The starting design was a 67-residue minibinder that rested its second and third helices against bacterial PTS sugar transporter subunit IIA. All structures and binding effects were computed, not measured, and may be mistaken.

Target sequence: MKLSEIIEQDDIIPELQAEDKAGVLEELAEVICRHEPLLNKKRLVQVLMDRERLGTTGIGDGIAIPHGKIDVLKTPLLSFGRSKKGINYNAIDNKPVHLFFLLVAPENSSGLHLHILARIARLLKNNKFKKGLMEADTEEEIYKIITEADKEISL

Starting design: MTLEELRKKVEKLKEKKIGDEKDYNFLKFMLNAVEYAIKKNGGIVTEEISKILDEIEAIILEILKKQ

Binder Leu31, Leu53, Ile56 and Ile60 surrounded target Leu114, while binder Leu64 lay against target Ile59, Ile65, Ala121 and Leu124. Binder Glu21 and Glu57 formed salt bridges with target Arg122 and Arg51, respectively. Each variant was made from the current lead, initially this design. Substituted residues always belong to the binder, and their contact partners to the target.

## Variant 1

Y24L, N32S and E35D altered helix 2, where Tyr24 contacted Arg122, Asn32 grazed His115 and Glu35 hydrogen-bonded to His115. The change was predicted to be neutral for binding and was not kept. Leu24 additionally reached Ala121 and Lys125, while Asp35 preserved the hydrogen bond, suggesting comparable replacements.

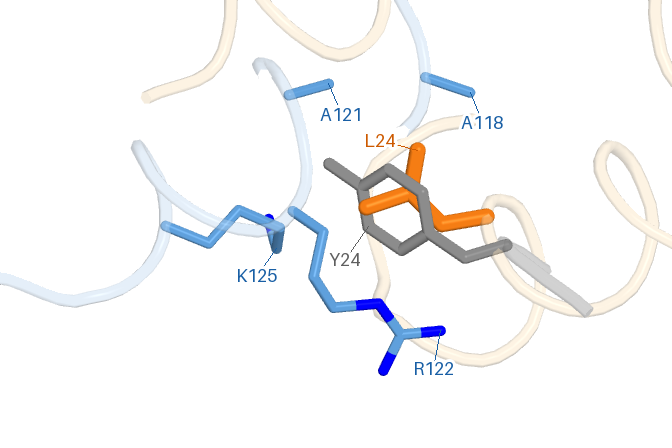
Y24L near target Ala121, Arg122 and Lys125, with the old side chain gray, the new orange and target residues blue. Dashes in these pictures mark polar contacts in a single prediction; the text goes by what most predictions agree on, which may be fewer bonds.

## Variant 2

L53R, L64V and K65L replaced residues touching target Leu114, the Ile59 patch and Ile92, respectively. The variant was predicted to bind about as tightly as the current lead, which was retained. It could not be placed reliably, leaving the result unexplained.

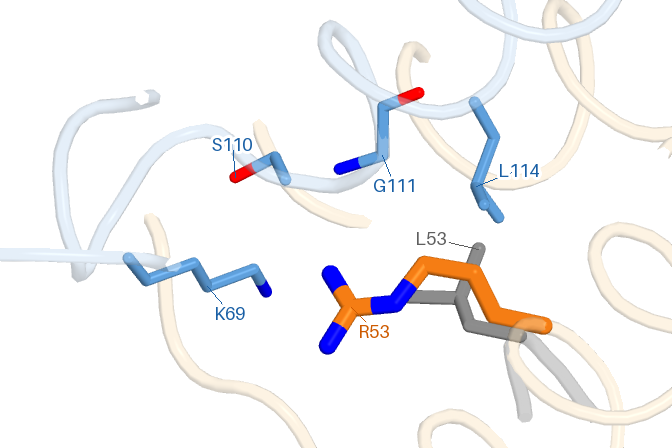
L53R, overlaid on the earlier pose, near target Ser110 and Leu114.

## Variant 3

Y24W, N25D and L53Q changed Tyr24 beside Arg122, Asn25 at the fringe of Arg122 and Leu155, and Leu53 against Leu114. In the model, they strongly favored complex formation, and this variant became the current lead.

Trp24 spanned Ala121, Arg122 and Leu155, Asp25 had no stable partner, and Gln53 stayed against Leu114. Binder Glu57 and Ile63 gained packing with His67 and Lys125, respectively, while binder Gly19 lost its backbone hydrogen bond to Lys125 and Glu21 its packing with Arg122. The larger indole plausibly buried more surface, although its contribution was not isolated.

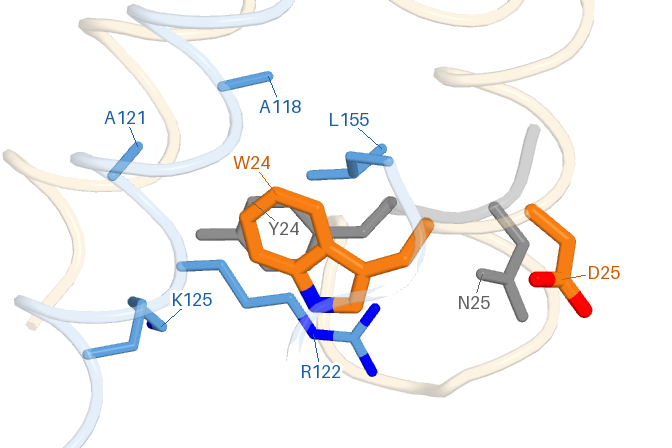
Y24W and N25D near target Ala121, Arg122 and Leu155.

## Variant 4

W24E, L31R, I56W and I60D replaced the indole beside target Arg122 and the aliphatic side chains around target Leu114. The change was predicted to hurt binding severely. No dependable pose emerged; placing charges in largely nonpolar contacts was probably costly.

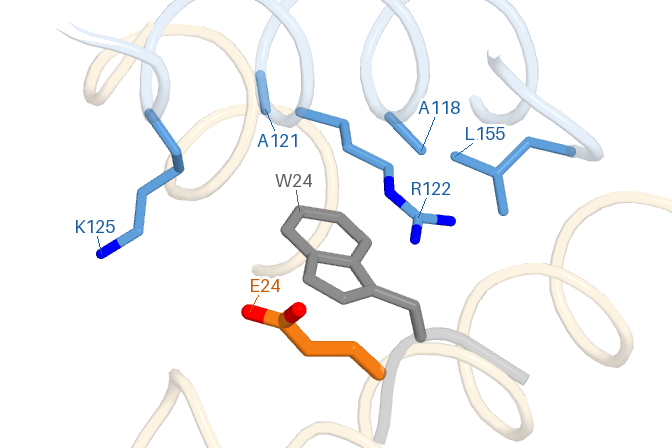
W24E, overlaid on the earlier pose, near target Ala121, Arg122 and Leu155.

## Variant 5

E21R, L27K and L31V affected the salt bridge to Arg122, a marginal contact with Ala118, and packing against Leu114 and His115. Predicted binding was much weaker than for the current lead. The placement was uncertain, but repulsion from Arg122 and reduced nonpolar coverage were plausible causes.

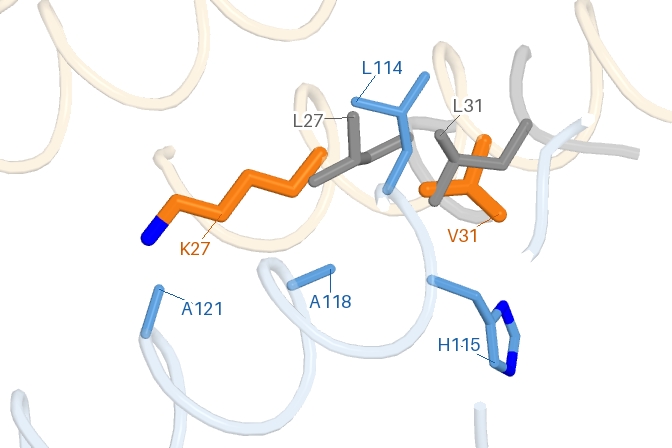
L31V and L27K near target Leu114, His115 and Ala118.

## Variant 6

E21M, L31Q, E57L and K66R replaced both salt-bridging glutamates, a leucine against Leu114 and His115, and a lysine skimming Lys125. Together they were expected to strongly disfavor complex formation. The binding mode was unresolved, perhaps because charge pairing was removed while a nonpolar contact turned polar.

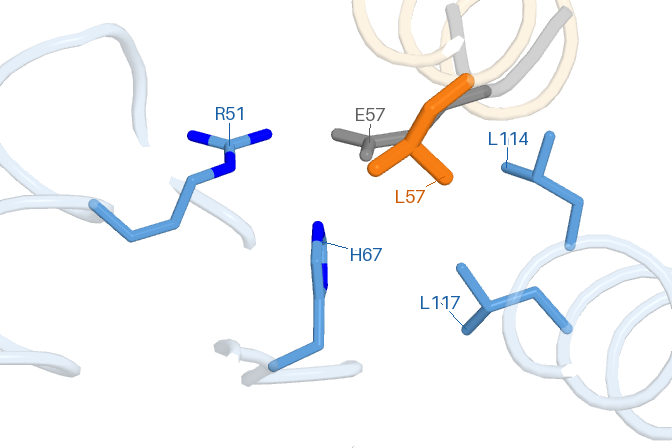
E57L near target Arg51, His67 and Leu114.

## Variant 7

E35K and I38V altered Glu35, by then only brushing Ser110 and His115, and Ile38, which rested on Ser110. The change was computed to be neutral and was not adopted. Val38 kept that contact and Lys35 grazed Ser110, suggesting a tolerant interface edge.

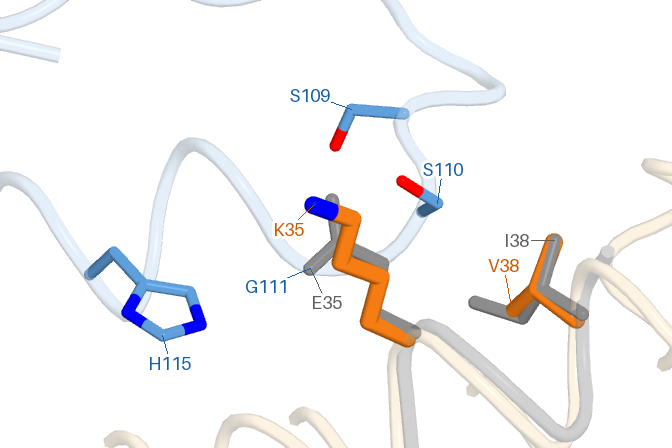
I38V and E35K near target Ser110 and His115.

## Variant 8

E21M and L64K replaced the salt-bridge partner of Arg122 and the leucine in the Ile59 patch. The variant was predicted to bind less tightly than the current lead. Met21 lay against Arg122 without charge pairing, and Lys64 only skimmed Ile59 and Asp61. Binder Leu61 gained contact with Ile59, but binder Lys65 lost Ile59 and Ile92. Either the missing salt bridge or poorer hydrophobic burial could have been responsible.

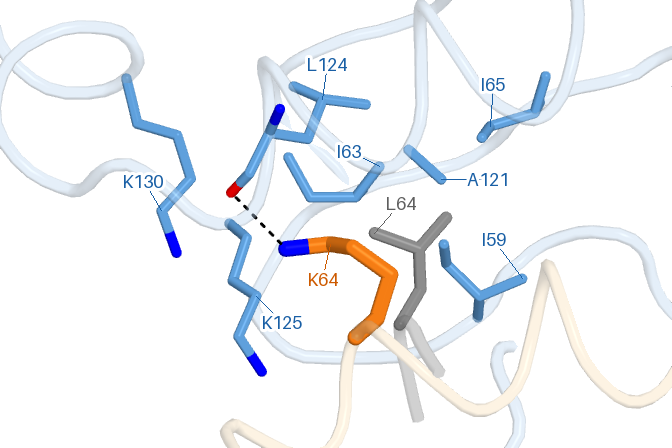
L64K near target Ile59, Ile65, Ala121 and Leu124.

## Variant 9

W24Q, E35L, G43N and Q67D changed the indole on Arg122, a glutamate near His115, a noncontacting loop glycine and the glutamine against Lys125. The calculations indicated that they greatly disfavored complex formation. No trustworthy pose was found, and loss of aromatic packing was only one possible cause.

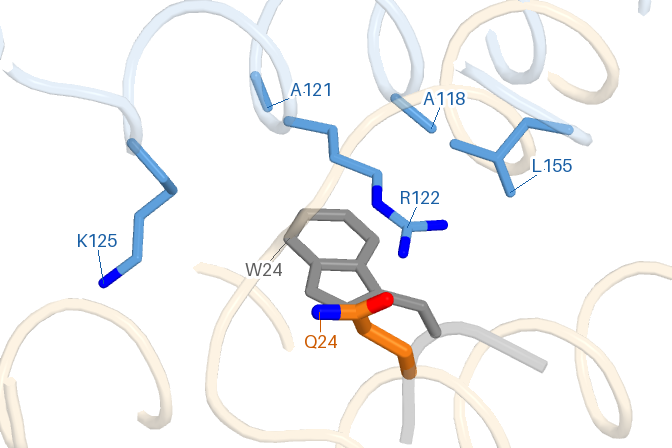
W24Q, overlaid on the earlier pose, near target Ala121, Arg122 and Leu155.

## Variant 10

L31T and V45S replaced Leu31, against Leu114 and His115, and loop residue Val45, against Asn108. The change was predicted to hurt binding greatly. New contacts could not be assigned, but the smaller, more polar side chains probably covered the target less well.

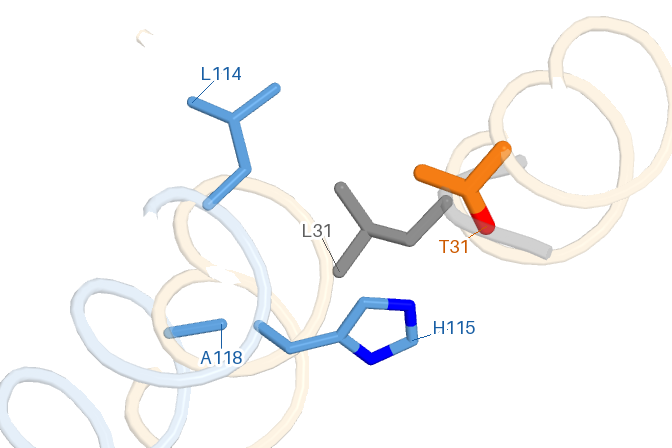
L31T, overlaid on the earlier pose, near target Leu114, His115 and Ala118.

## Variant 11

E21K, W24Y and N32D altered the glutamate and tryptophan engaging Arg122 and an asparagine grazing His115. Modelled binding was far weaker than for the current lead. Lys21 had no stable partner, Tyr24 touched Arg122 and Lys125 but not Ala121 or Leu155, and Asp32 remained marginal. Charge reversal and a smaller ring may both have contributed.

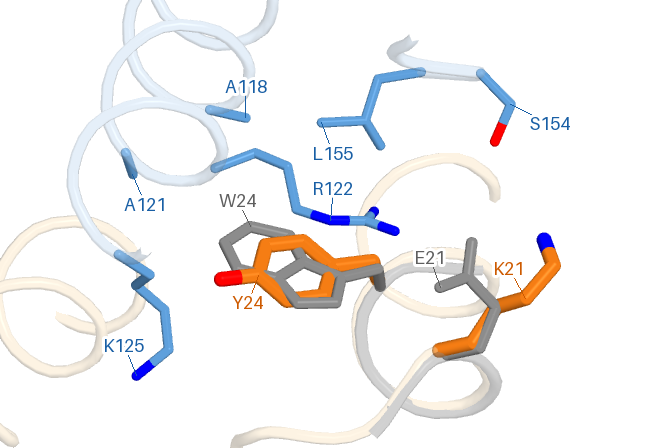
W24Y and E21K near target Arg122, Lys125 and Leu155.

## Variant 12

G43S, I56F, I60L and Q67Y changed the free loop glycine, the helix 3 isoleucines on Leu114 and the glutamine on Lys125. They were predicted to sharply disfavor complex formation. The binder adopted another pose, in which none of the new residues held a target contact. Altered side-chain shapes may have fitted poorly around Leu114, despite remaining hydrophobic.

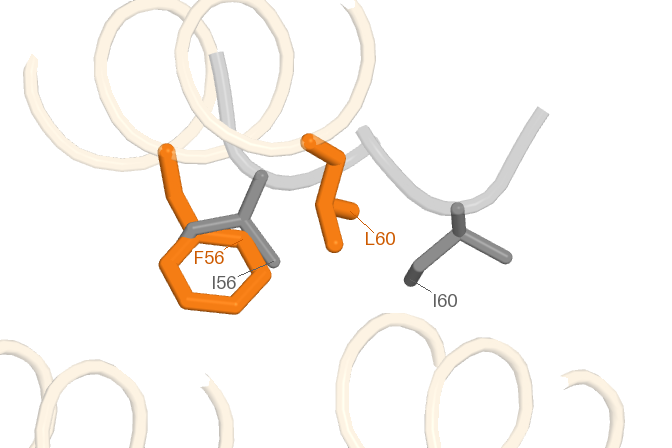
I60L and I56F, with the earlier binder overlaid on the variant's pose.

## Variant 13

W24Y, K28S and Q53L replaced Trp24 on Arg122, Lys28, which hydrogen-bonded to the Ser154 backbone, and Gln53 on Leu114. Predicted affinity roughly matched that of the current lead, which was kept. The pose differed and none of the new residues engaged the target steadily, so the tie said little about the original interface.

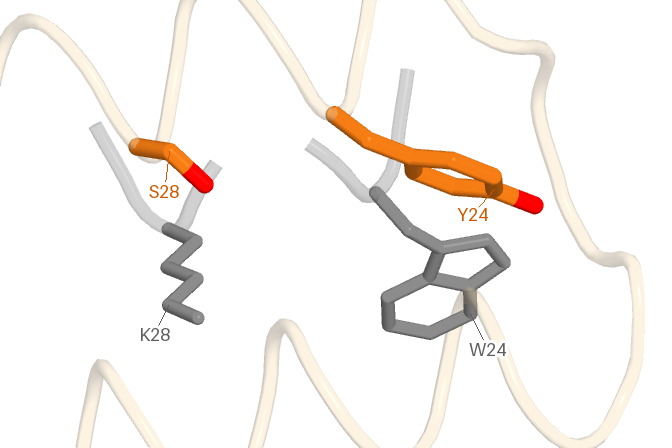
W24Y and K28S, with the earlier binder overlaid on the variant's pose.

## Variant 14

G19K, M30I, E35D and Q67N changed noncontacting Gly19 and Met30, Glu35 near His115, and Gln67 against Lys125. They favored complex formation in the model and were carried forward.

Asp35 packed against His115 and hydrogen-bonded to it, Asn67 made only glancing contacts, and Lys19 and Ile30 made no steady ones. Target Ser110 gained packing from binder Val45 and a hydrogen bond between its backbone and binder Gln53. Closer seating at this edge may have helped, but E35D, also present in the neutral variant 1, could not be credited alone.

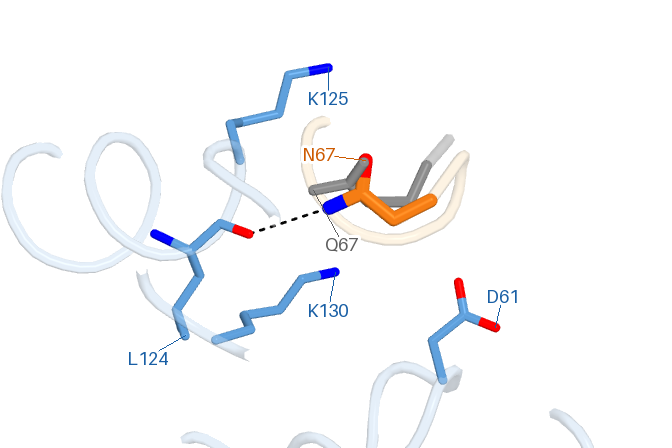
Q67N near target Asp61, Leu124, Lys125 and Lys130.

## Variant 15

I38D, Q53I, E57I and N67Y replaced Ile38 and Gln53 at Ser110, Glu57 at Arg51 and His67, and the loosely engaged Asn67. The change was expected to hurt binding substantially. No reliable arrangement was obtained; the isoleucines could not supply the former side-chain hydrogen bonding or salt bridge, which probably contributed.

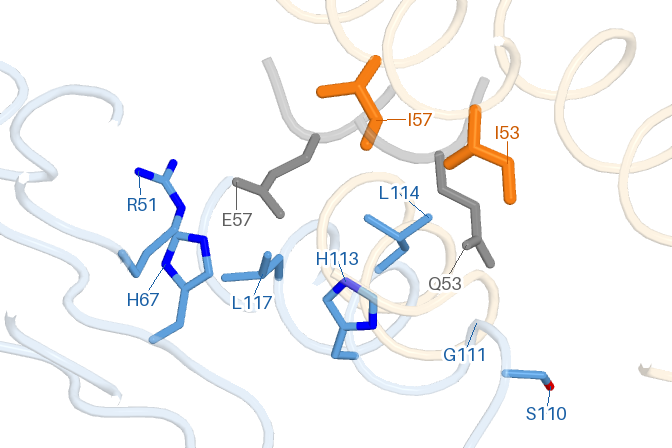
E57I and Q53I, overlaid on the earlier pose, near target Arg51, His67 and Ser110.

## Variant 16

I18E and I38V altered a loop isoleucine grazing Lys125 and the helix 2 isoleucine on Ser110. The variant was predicted to bind less tightly than the current lead. Glu18 had no stable contact, Val38 still met Ser110, and binder Ile63 gained a backbone hydrogen bond to Lys125. These contacts did not explain the decline.

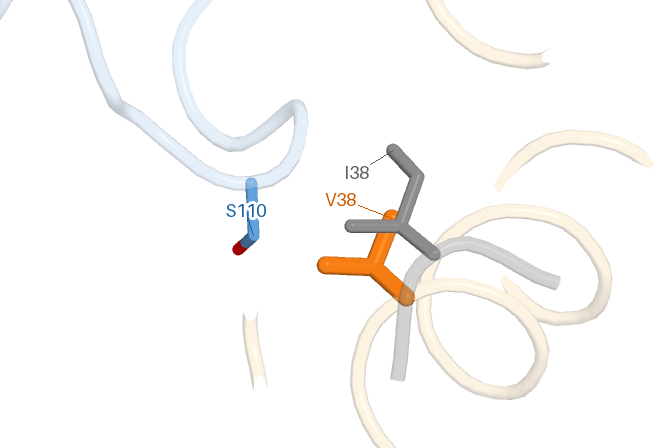
I38V beside target Ser110.

## Variant 17

E62D and I63A shortened helix 3 residues Glu62, which lacked a steady partner, and Ile63, which leaned on Lys125. The pair was computed to favor complex formation and entered the current lead. Asp62 remained unengaged, while the Ala63 backbone hydrogen-bonded to Lys125. The smaller side chain may have eased that approach, although a similar bond had accompanied a decline in variant 16.

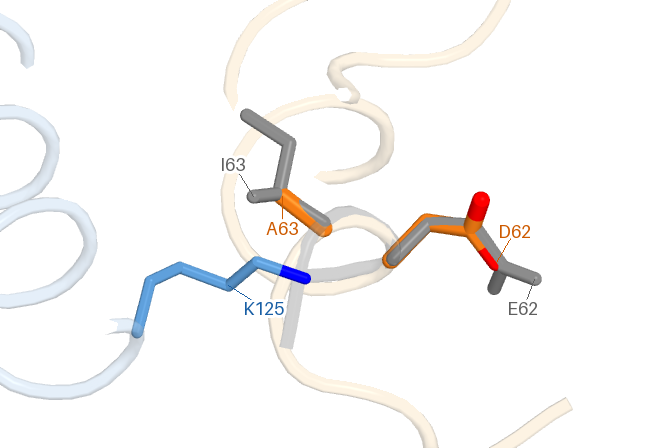
I63A and E62D near target Lys125.

## Variant 18

E21T, W24Y, E57L and L64D replaced both salt-bridging glutamates, the indole on Ala121 and Arg122, and the leucine in the Ile59 patch. Predicted binding was far weaker than for the current lead. Thr21 merely brushed Arg122, Tyr24 met Arg122 and Lys125, Leu57 retained only Leu114, and Asp64 only Ile59. Binder Ile56 also lost Leu114. Lost charge pairing and diminished hydrophobic packing probably acted together.

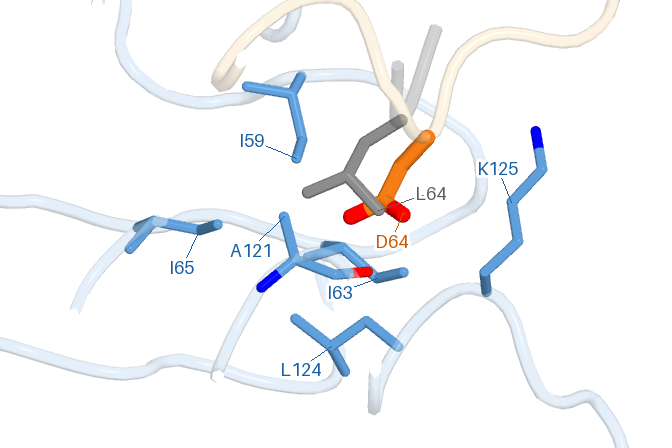
L64D near target Ile59, Ala121 and Leu124.

## Final design and target preferences

Variant 17 was the best design overall, with a confidently modelled interface and far better predicted binding than the start. It carried G19K, Y24W, N25D, M30I, E35D, L53Q, E62D, I63A and Q67N.

Final sequence: MTLEELRKKVEKLKEKKIKDEKDWDFLKFILNAVDYAIKKNGGIVTEEISKIQDEIEAIILDALKKN

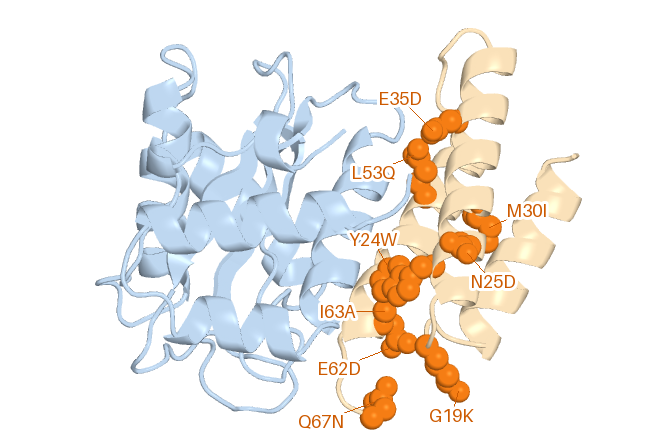
The final complex, with the target pale blue, the binder pale orange and side chains differing from the start as orange spheres.

Because substitutions were made in groups, preferences at individual positions remained inferences. The predictions favored an aliphatic center, with binder Leu31, Ile56 and Ile60 along target Leu114 to Ala118, and binder Leu64 against target Ile59, Ala121 and Leu124. Beside it, they favored a broad aromatic, binder Trp24, over target Ala121 and Arg122. The preferred rim was polar: binder Glu21 and Glu57 paired with target Arg122 and Arg51, while binder Asp35 and Gln53, at more tolerant positions, hydrogen-bonded to target His115 and Ser110. The predictions argued against removing either salt bridge, shrinking Leu31 or making it polar, enlarging Ile56, or placing charges at binder positions 24, 31, 60 and 64.